Side-chain mutations in a minibinder against a Bacillota sigma-70 factor

The target was the DNA-directed RNA polymerase sigma-70 factor from Bacillota, or possibly one domain of it.

Target sequence: MNIKEEFCENIRLYEKSMYHLAYSIVRNDADASEIISESIYRAYKNYGSLKNKKAFKTWILRIVHNTAVEMIRKNAKFITMDEIKEDIGGSIKHDITTKITVREAVESLKQPYRTVTVLFYYENLSLSQIAHITNTNIIAVKKQLSRARKKLLEILKEDFMYEKI

Starting binder sequence: MTKEELLQEIKDAIVQVPQMQDQKAIVSKVYDIGLYSENFEGDDEVQDSFDELFGVLLKRFEALV

Modelled complex:
């Protein structure tokens, strides 16, 4: 198998993981797709420098994370804008008569809690892998996950306090 | 609640939550354990154990919904 074919097969294996991470950051399908396309391009250019091929998932997800953060910073410079985004508890209004799903509760978290929750609980990554992907450290990731768990439990508990007559 | 009592509560909940049907009861149980776990925020054993329980909660909720 040539190096191009090997790269493409690894991308297929982790494409969903790449999307989940990108979407957790930008929460927009169009932006997530742009991040994925750019990340694949950057990853291919640097694939020859990846020494441990078994670390492909963590390596590609770090590229996705960095690409997404770069897009946000770039867009922030040009936002005059539809709205000044306020990251207050995820800002998604949920119909009060409809039960919130766990997925919707996770999506309503503000950063960095949304991304670390996705990486740890849905992508099954270790604390050290998450710290590497997000350019942080294990202590910070543990603290973020602890706070994310508290926030999720509060959201879920509040949703289930609603009773039908 | 002592550390040993809390670790036992977490261990029992990891086994019990997958068999529970009432989502409100599940959330209430895990929420209460979470409150006690805050008293051990610097304790890796408690936090790692609660981490596992929280993952079990998430998995159970996806199975029920």
């Amino acid at each position: 198998m040539n190096i191009k074919e090997e790269f493409c097969e690894n991308i297929r294996l982790y494409e969903k993981s790449m999307y989940h991470l990108a979407y957790s950051i930008v929460r927009n399908d169009a932006d997530a797709s742009e991040i994925i396309s750019e990340s694949i391009y950057r990853a291919y250019k640097n694939y020859g420098s990846l020494k441990n091929k078994k670390a492909f998932k963590t390596w590609i997800l770090r590229i996705v994370h960095n690409t997404a953060v770069e897009m946000i910073r770039k867009n922030a410079k040009f936002i005059t804008m539809d709205e000044i985004k306020e990251d207050i508890g995820g800002s998604i209004k949920h119909d009060i008569t409809t039960k919130i799903t766990v997925r919707e509760a996770v999506e309503s978290l503000k950063q960095p809690y949304r991304t670390v929750t996705v990486l740890f609980y849905y992508e099954n990554l270790s604390l050290s892998q998450i710290a590497h992907i997000t350019n942080t450290n294990i202590i910070a990731v543990k603290k973020q996950l602890s706070r994310a768990r508290k926030k999720l439990l509060e959201i879920l508990k509040e949703d289930f306090m609603y009773e039908k007559i | 609640m002592t550390k040993e009592e809390l670790l036992q509560e977490i261990k029992d909940a990891i086994v019990q939550v997958p068999q529970m049907q009432d989502q409100k009861a599940i959330v209430s149980k895990v929420y209460d354990i979470g409150l006690y776990s805050e008293n051990f925020e610097g304790d890796d054993e408690v936090q790692d154990s609660f981490d596992e329980l929280f993952g079990v909660l998430l998995k159970r909720f996806e199975a029920l919904v």

All structures and changes in binding were computed by a predictive model, and none was measured.

1. E38R in the binder's second helix was probably a wash for binding. Glutamate had formed a salt bridge with target K150, whereas arginine lay against that lysine and brought like charges together. A new hydrogen bond from binder Y31 to target E154 may have offset the cost. The starting design remained the incumbent.

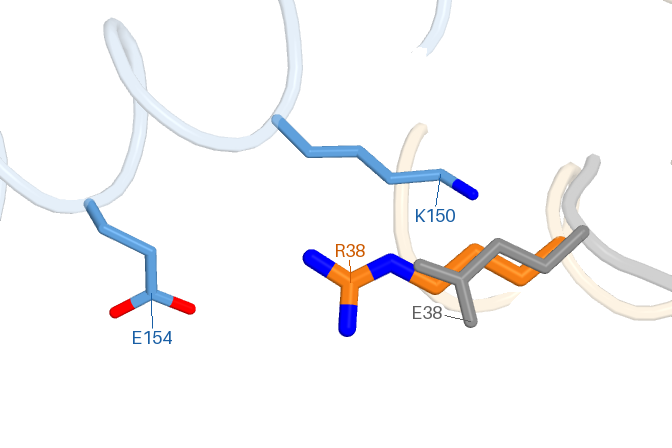
E38R beside target K150 and E154, with the old side chain in gray, the new one in orange and target residues in blue. These views use one predicted model apiece and draw its polar contacts as dashes; the discussion ignores those that don't recur across predictions.

2. The next step was D48Y in the binder's third helix, and predicted affinity worsened sharply. Aspartate had made no consistent contact with the target, yet with tyrosine the binder could not be placed reliably. The contacts did not explain the loss, and the mutation was discarded.

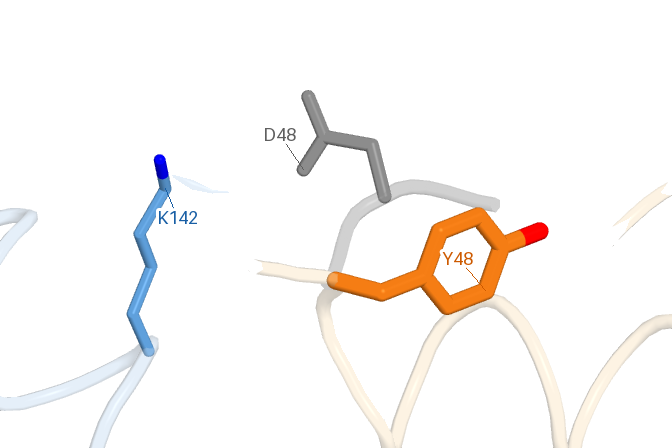
D48Y, overlaid on the earlier design's pose, with target K142.

3. In the K24H variant, the modelled interaction with the target was preserved. Like lysine, histidine at this second-helix position rested against target F160, and it added a hydrogen bond to that residue's backbone. Binder E62 also gained a salt bridge to target R103, but these additions were not enough to displace the incumbent.

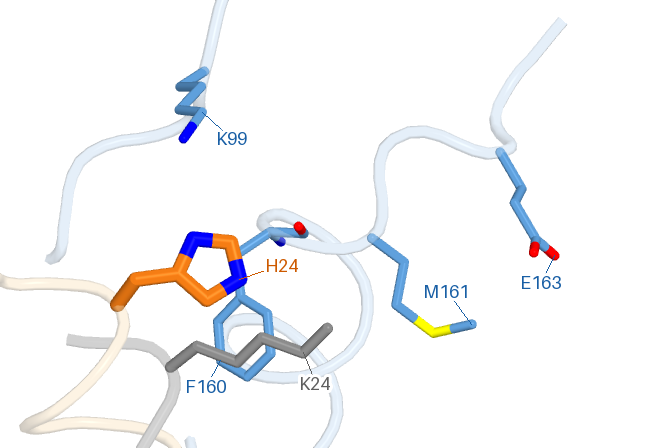
K24H with target K99, F160, M161 and E163.

4. L58I in the third helix brought a probable improvement in binding. Leucine had packed against target Y121 alone, while isoleucine also reached V102 and Y122, and binder E62 formed a salt bridge with target R103. The two side chains are equal in size, so branching nearer the backbone presumably suited the shape of this largely nonpolar patch. The variant became the incumbent.

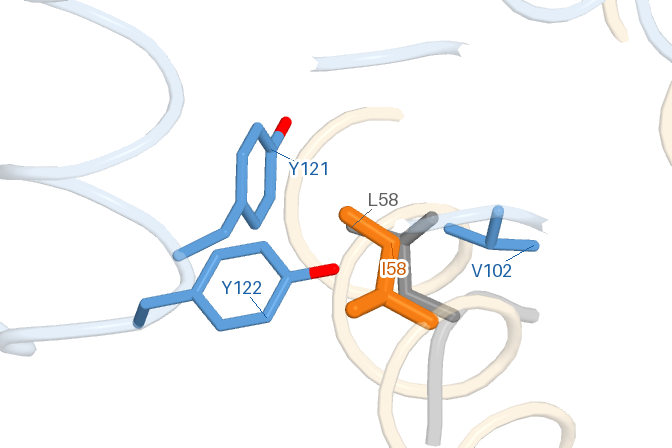
L58I with target V102, Y121 and Y122.

5. F54L followed, one turn earlier in the same helix, and predicted affinity worsened. Phenylalanine had contacted target Y121, R149, L152 and L153, and leucine kept all but L152. The binder's second helix also traded contacts, losing those from V27 to target K157 and V30 to target L153 while gaining others through S28 and Y31. The shorter, branched side chain may have fitted the site less well, and F54 was retained.

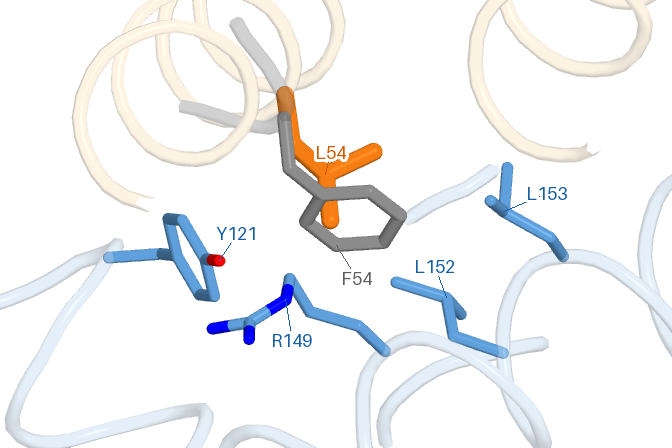
F54L with target Y121, R149, L152 and L153.

6. In the F54Y variant, the computed interaction was greatly weakened. No dependable bound arrangement emerged, although tyrosine adds only a hydroxyl to the ring. One plausible reading was that the site beside target L152 and L153 offered that polar group neither room nor a hydrogen-bonding partner. The incumbent stood.

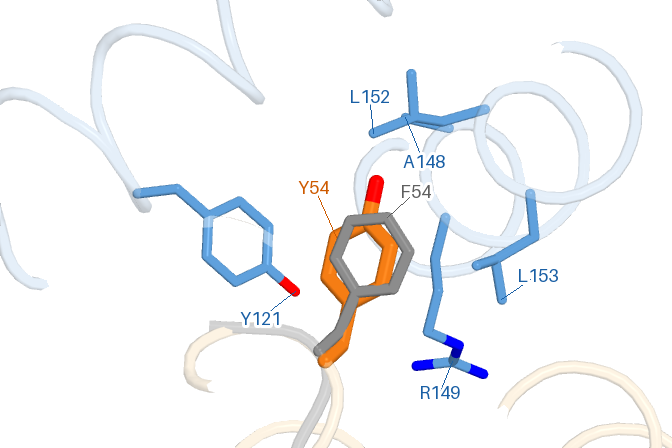
F54Y with target Y121, A148, R149, L152 and L153.

7. L57G in the third helix was a probable impairment to binding. Leucine had only grazed target L153 and L156, and glycine made no lasting contact. Nearby, binder I58 lost target Y121 and Y122, and binder F50 lost target L153, although binder F61 and E62 gained packing. Glycine favors helices poorly and may have loosened the segment presenting these side chains. The mutation was dropped.

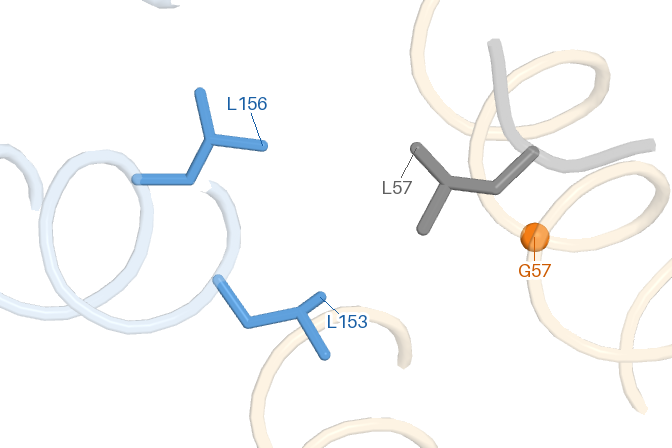
L57G with target L153 and L156.

8. With K24L, predicted affinity was maintained. Leucine kept the lysine's contact with target F160 and extended to K164, while binder F61 picked up target L156. The positive charge at this position thus appeared dispensable, but the incumbent was unchanged.

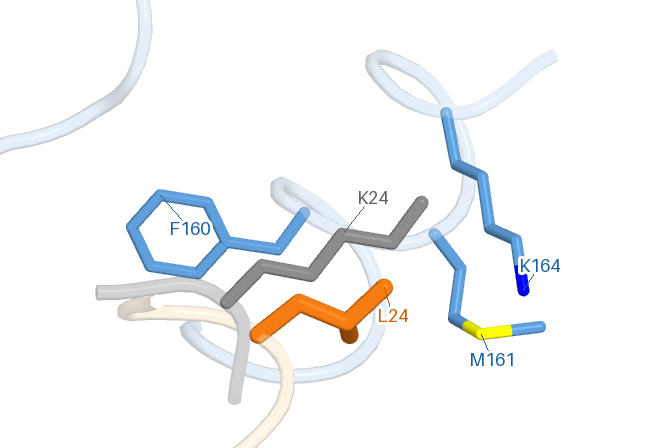
K24L with target F160, M161 and K164.

9. In the F54E variant, the modelled interaction was severely weakened. Phenylalanine had nestled among target Y121, R149, L152 and L153, but glutamate left the binder's placement uncertain. The cost of burying a carboxylate beside leucines probably outweighed any attraction to the arginine. The variant was set aside.

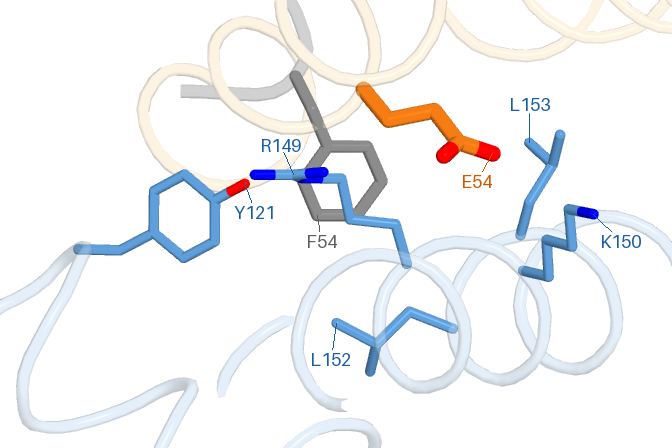
F54E with target Y121, R149, K150, L152 and L153.

10. D51L in the third helix probably made little difference to binding. Aspartate had packed against target F120 and R149, with a hydrogen bond to Y121 and a salt bridge to R149. Leucine instead touched target L145 and bonded to Y121 through the backbone, while binder Q47 gained a hydrogen bond to target R149. These exchanges seemed to balance, and the incumbent kept D51.

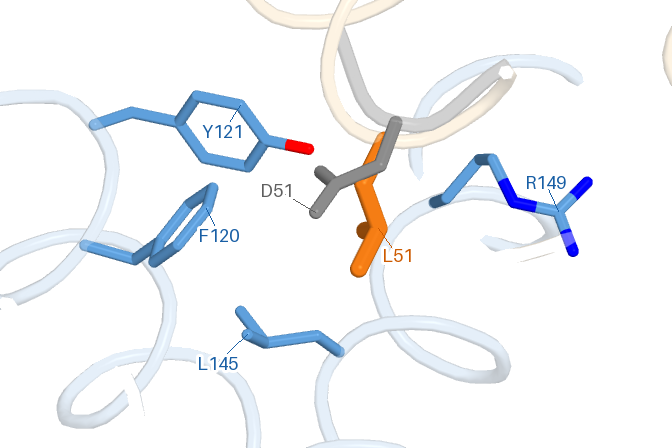
D51L with target F120, Y121, L145 and R149.

11. The next mutation was E38Y, and expected affinity held steady. In the incumbent, glutamate lay against target K150 without a salt bridge, and tyrosine did the same. Together with E38R, this suggested that charge mattered little at this second-helix position. The mutation was not carried forward.

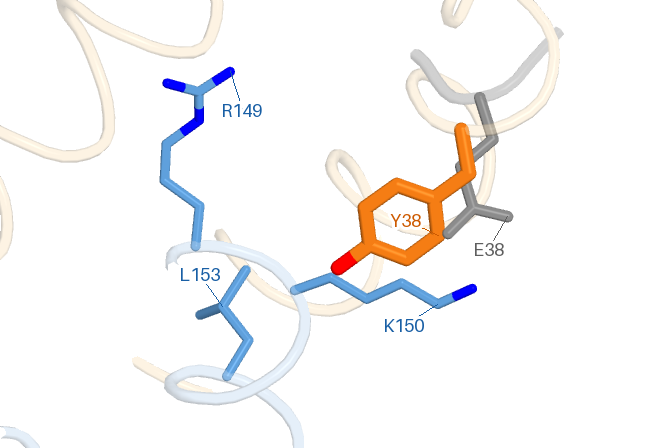
E38Y with target R149, K150 and L153.

12. In the I58Q variant, the predicted interaction was much weaker. Isoleucine's packing against target V102, Y121 and Y122 gave way to a complex that could not be modelled with confidence. A polar amide was presumably a poor substitute for hydrocarbon against valine and aromatic rings, and I58 stayed.

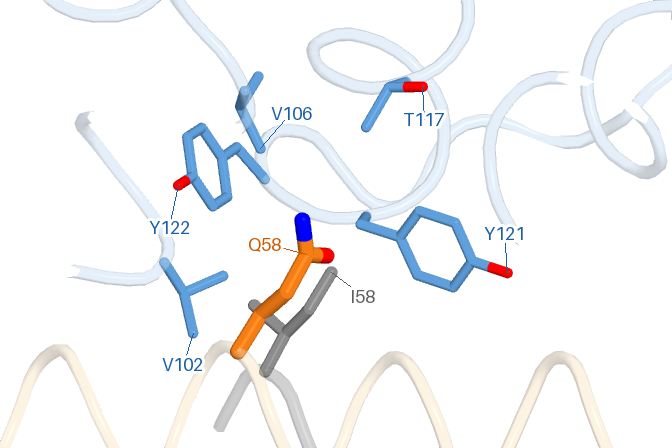
I58Q with target V102, V106, T117, Y121 and Y122.

13. D51N gave a probable improvement in binding. Asparagine kept the contact with target F120 and replaced the salt bridge to R149 with a hydrogen bond, while the aspartate's packing on R149 and bond to Y121 lapsed. Binder Q47 also bonded to target R149, though it had done so with D51L to no net benefit. A neutral polar group may have been cheaper to bury while still engaging the arginine. The variant, carrying L58I and D51N, became the incumbent.

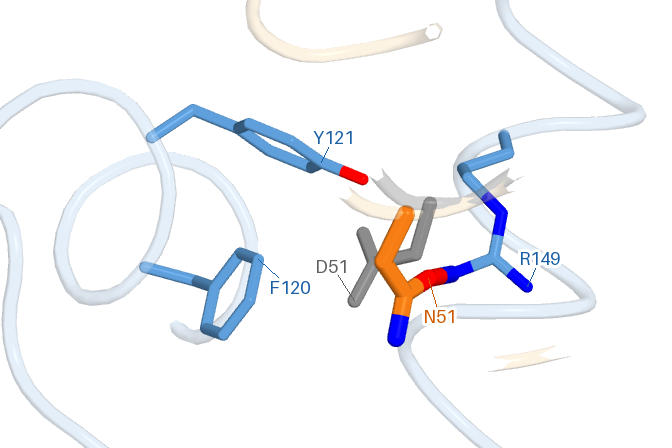
D51N with target F120, Y121 and R149.

14. Q47E came next, in the third helix, and computed affinity was maintained. Glutamine's hydrogen bond to target R149 disappeared, and glutamate merely brushed target K142, S146 and R149. General attraction to this basic surface may have compensated. The incumbent kept Q47.

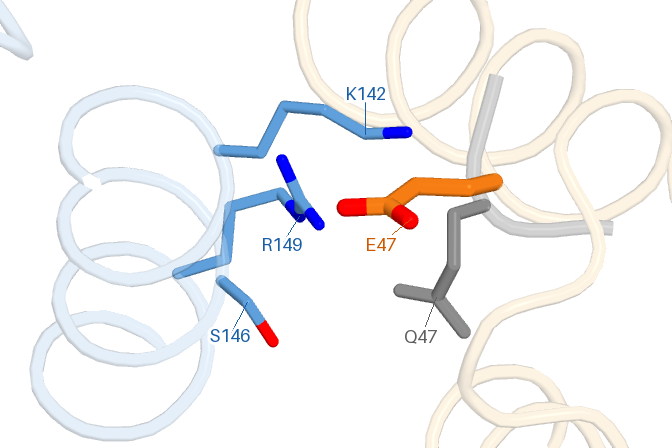
Q47E with target K142, S146 and R149.

15. In the K24L variant, now built on the incumbent carrying N51, the modelled interaction was preserved. Lysine had touched target F160 and the like-charged K164, whereas leucine touched F160 and M161. Any relief of repulsion may have been cancelled when binder V27 lost contact with target F160. The mutation was again left out.

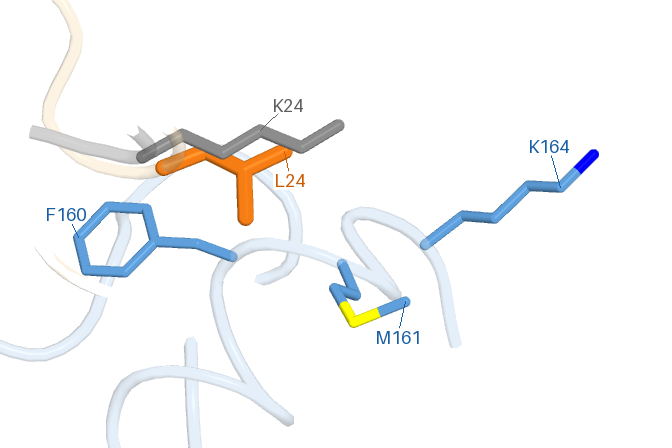
K24L with target F160, M161 and K164.

16. I58S was predicted to impair binding severely. With isoleucine's contacts to target V102, Y121 and Y122 removed, no trustworthy placement of the binder was found. Serine is small and polar, and its failure alongside glutamine suggested that this patch required nonpolar bulk. The incumbent was retained.

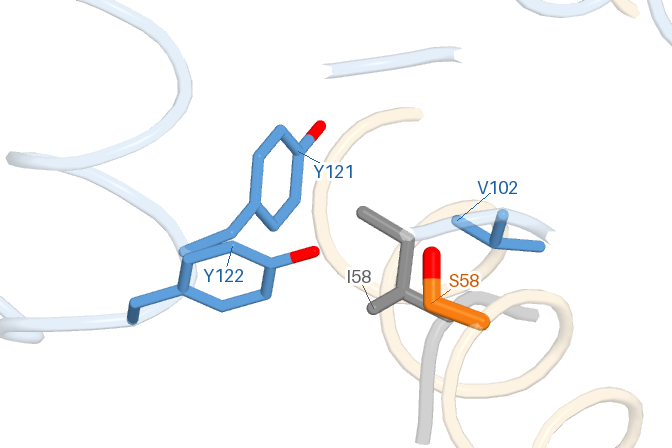
I58S with target V102, Y121 and Y122.

17. With F54M, predicted affinity improved. Methionine kept target Y121, R149 and L153 but gave up L152, which binder I58 now reached. Binder N51 gained packing against target R149, as did binder E62 against target V102, and the charge of binder K24 no longer lay near target K164. Leucine at position 54 had touched the same residues as methionine yet fared worse, so the flexible, unbranched chain perhaps let its neighbors settle more closely. The mutation was kept.

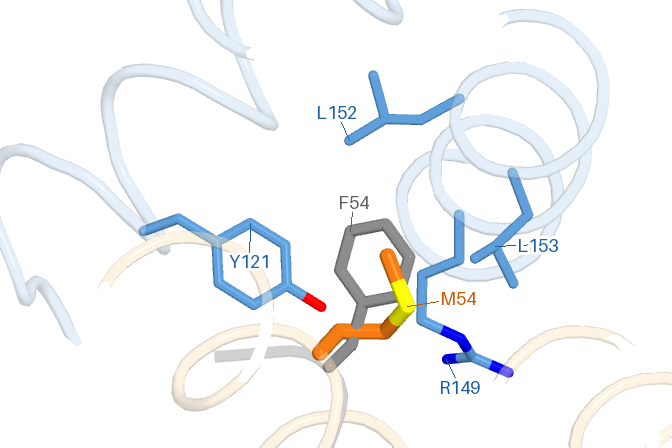
F54M with target Y121, R149, L152 and L153.

The best design of the series combined F54M, D51N and L58I. It ranked far above the starting design in predicted binding, and its interface was modelled with confidence.

Final binder sequence: MTKEELLQEIKDAIVQVPQMQDQKAIVSKVYDIGLYSENFEGDDEVQDSFNELMGVLIKRFEALV

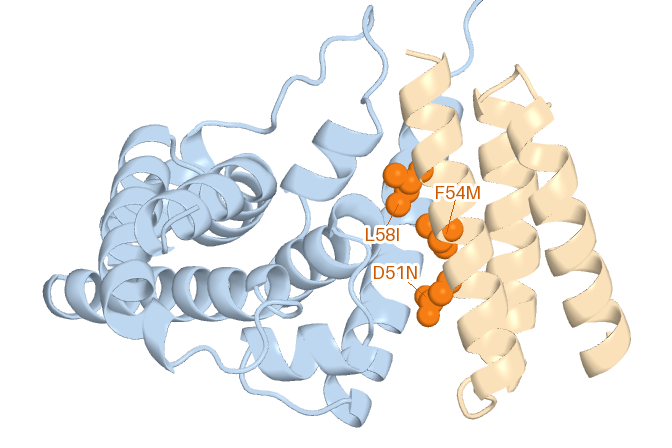
The final complex, with the target in pale blue, the binder in pale orange and the side chains that differ from the start as orange spheres.

Overall, the predictions favored a nonpolar center on the binder's third helix. Position 54 did best with flexible methionine against target Y121, R149 and L153, and position 58 with isoleucine against target V102, Y121, Y122 and L152. Binder F50 and F61 extended this surface, while V27, V30 and Y31 on the second helix covered the target from L153 to F160, although none of these flanking residues was varied.

Around that center, the predictions favored neutral, polar asparagine at binder position 51, which in the final model hydrogen-bonded to target Y121 and R149. Salt bridges from binder D44 to target K142 and from binder E62 to target R103 lay at either end, their contributions untested. Binder positions 24, 38 and 47 tolerated the mutations tried, without gain. The predictions argued most strongly against polar or charged groups at positions 54 and 58 and tyrosine at 48, and also against leucine at 54 and glycine at 57.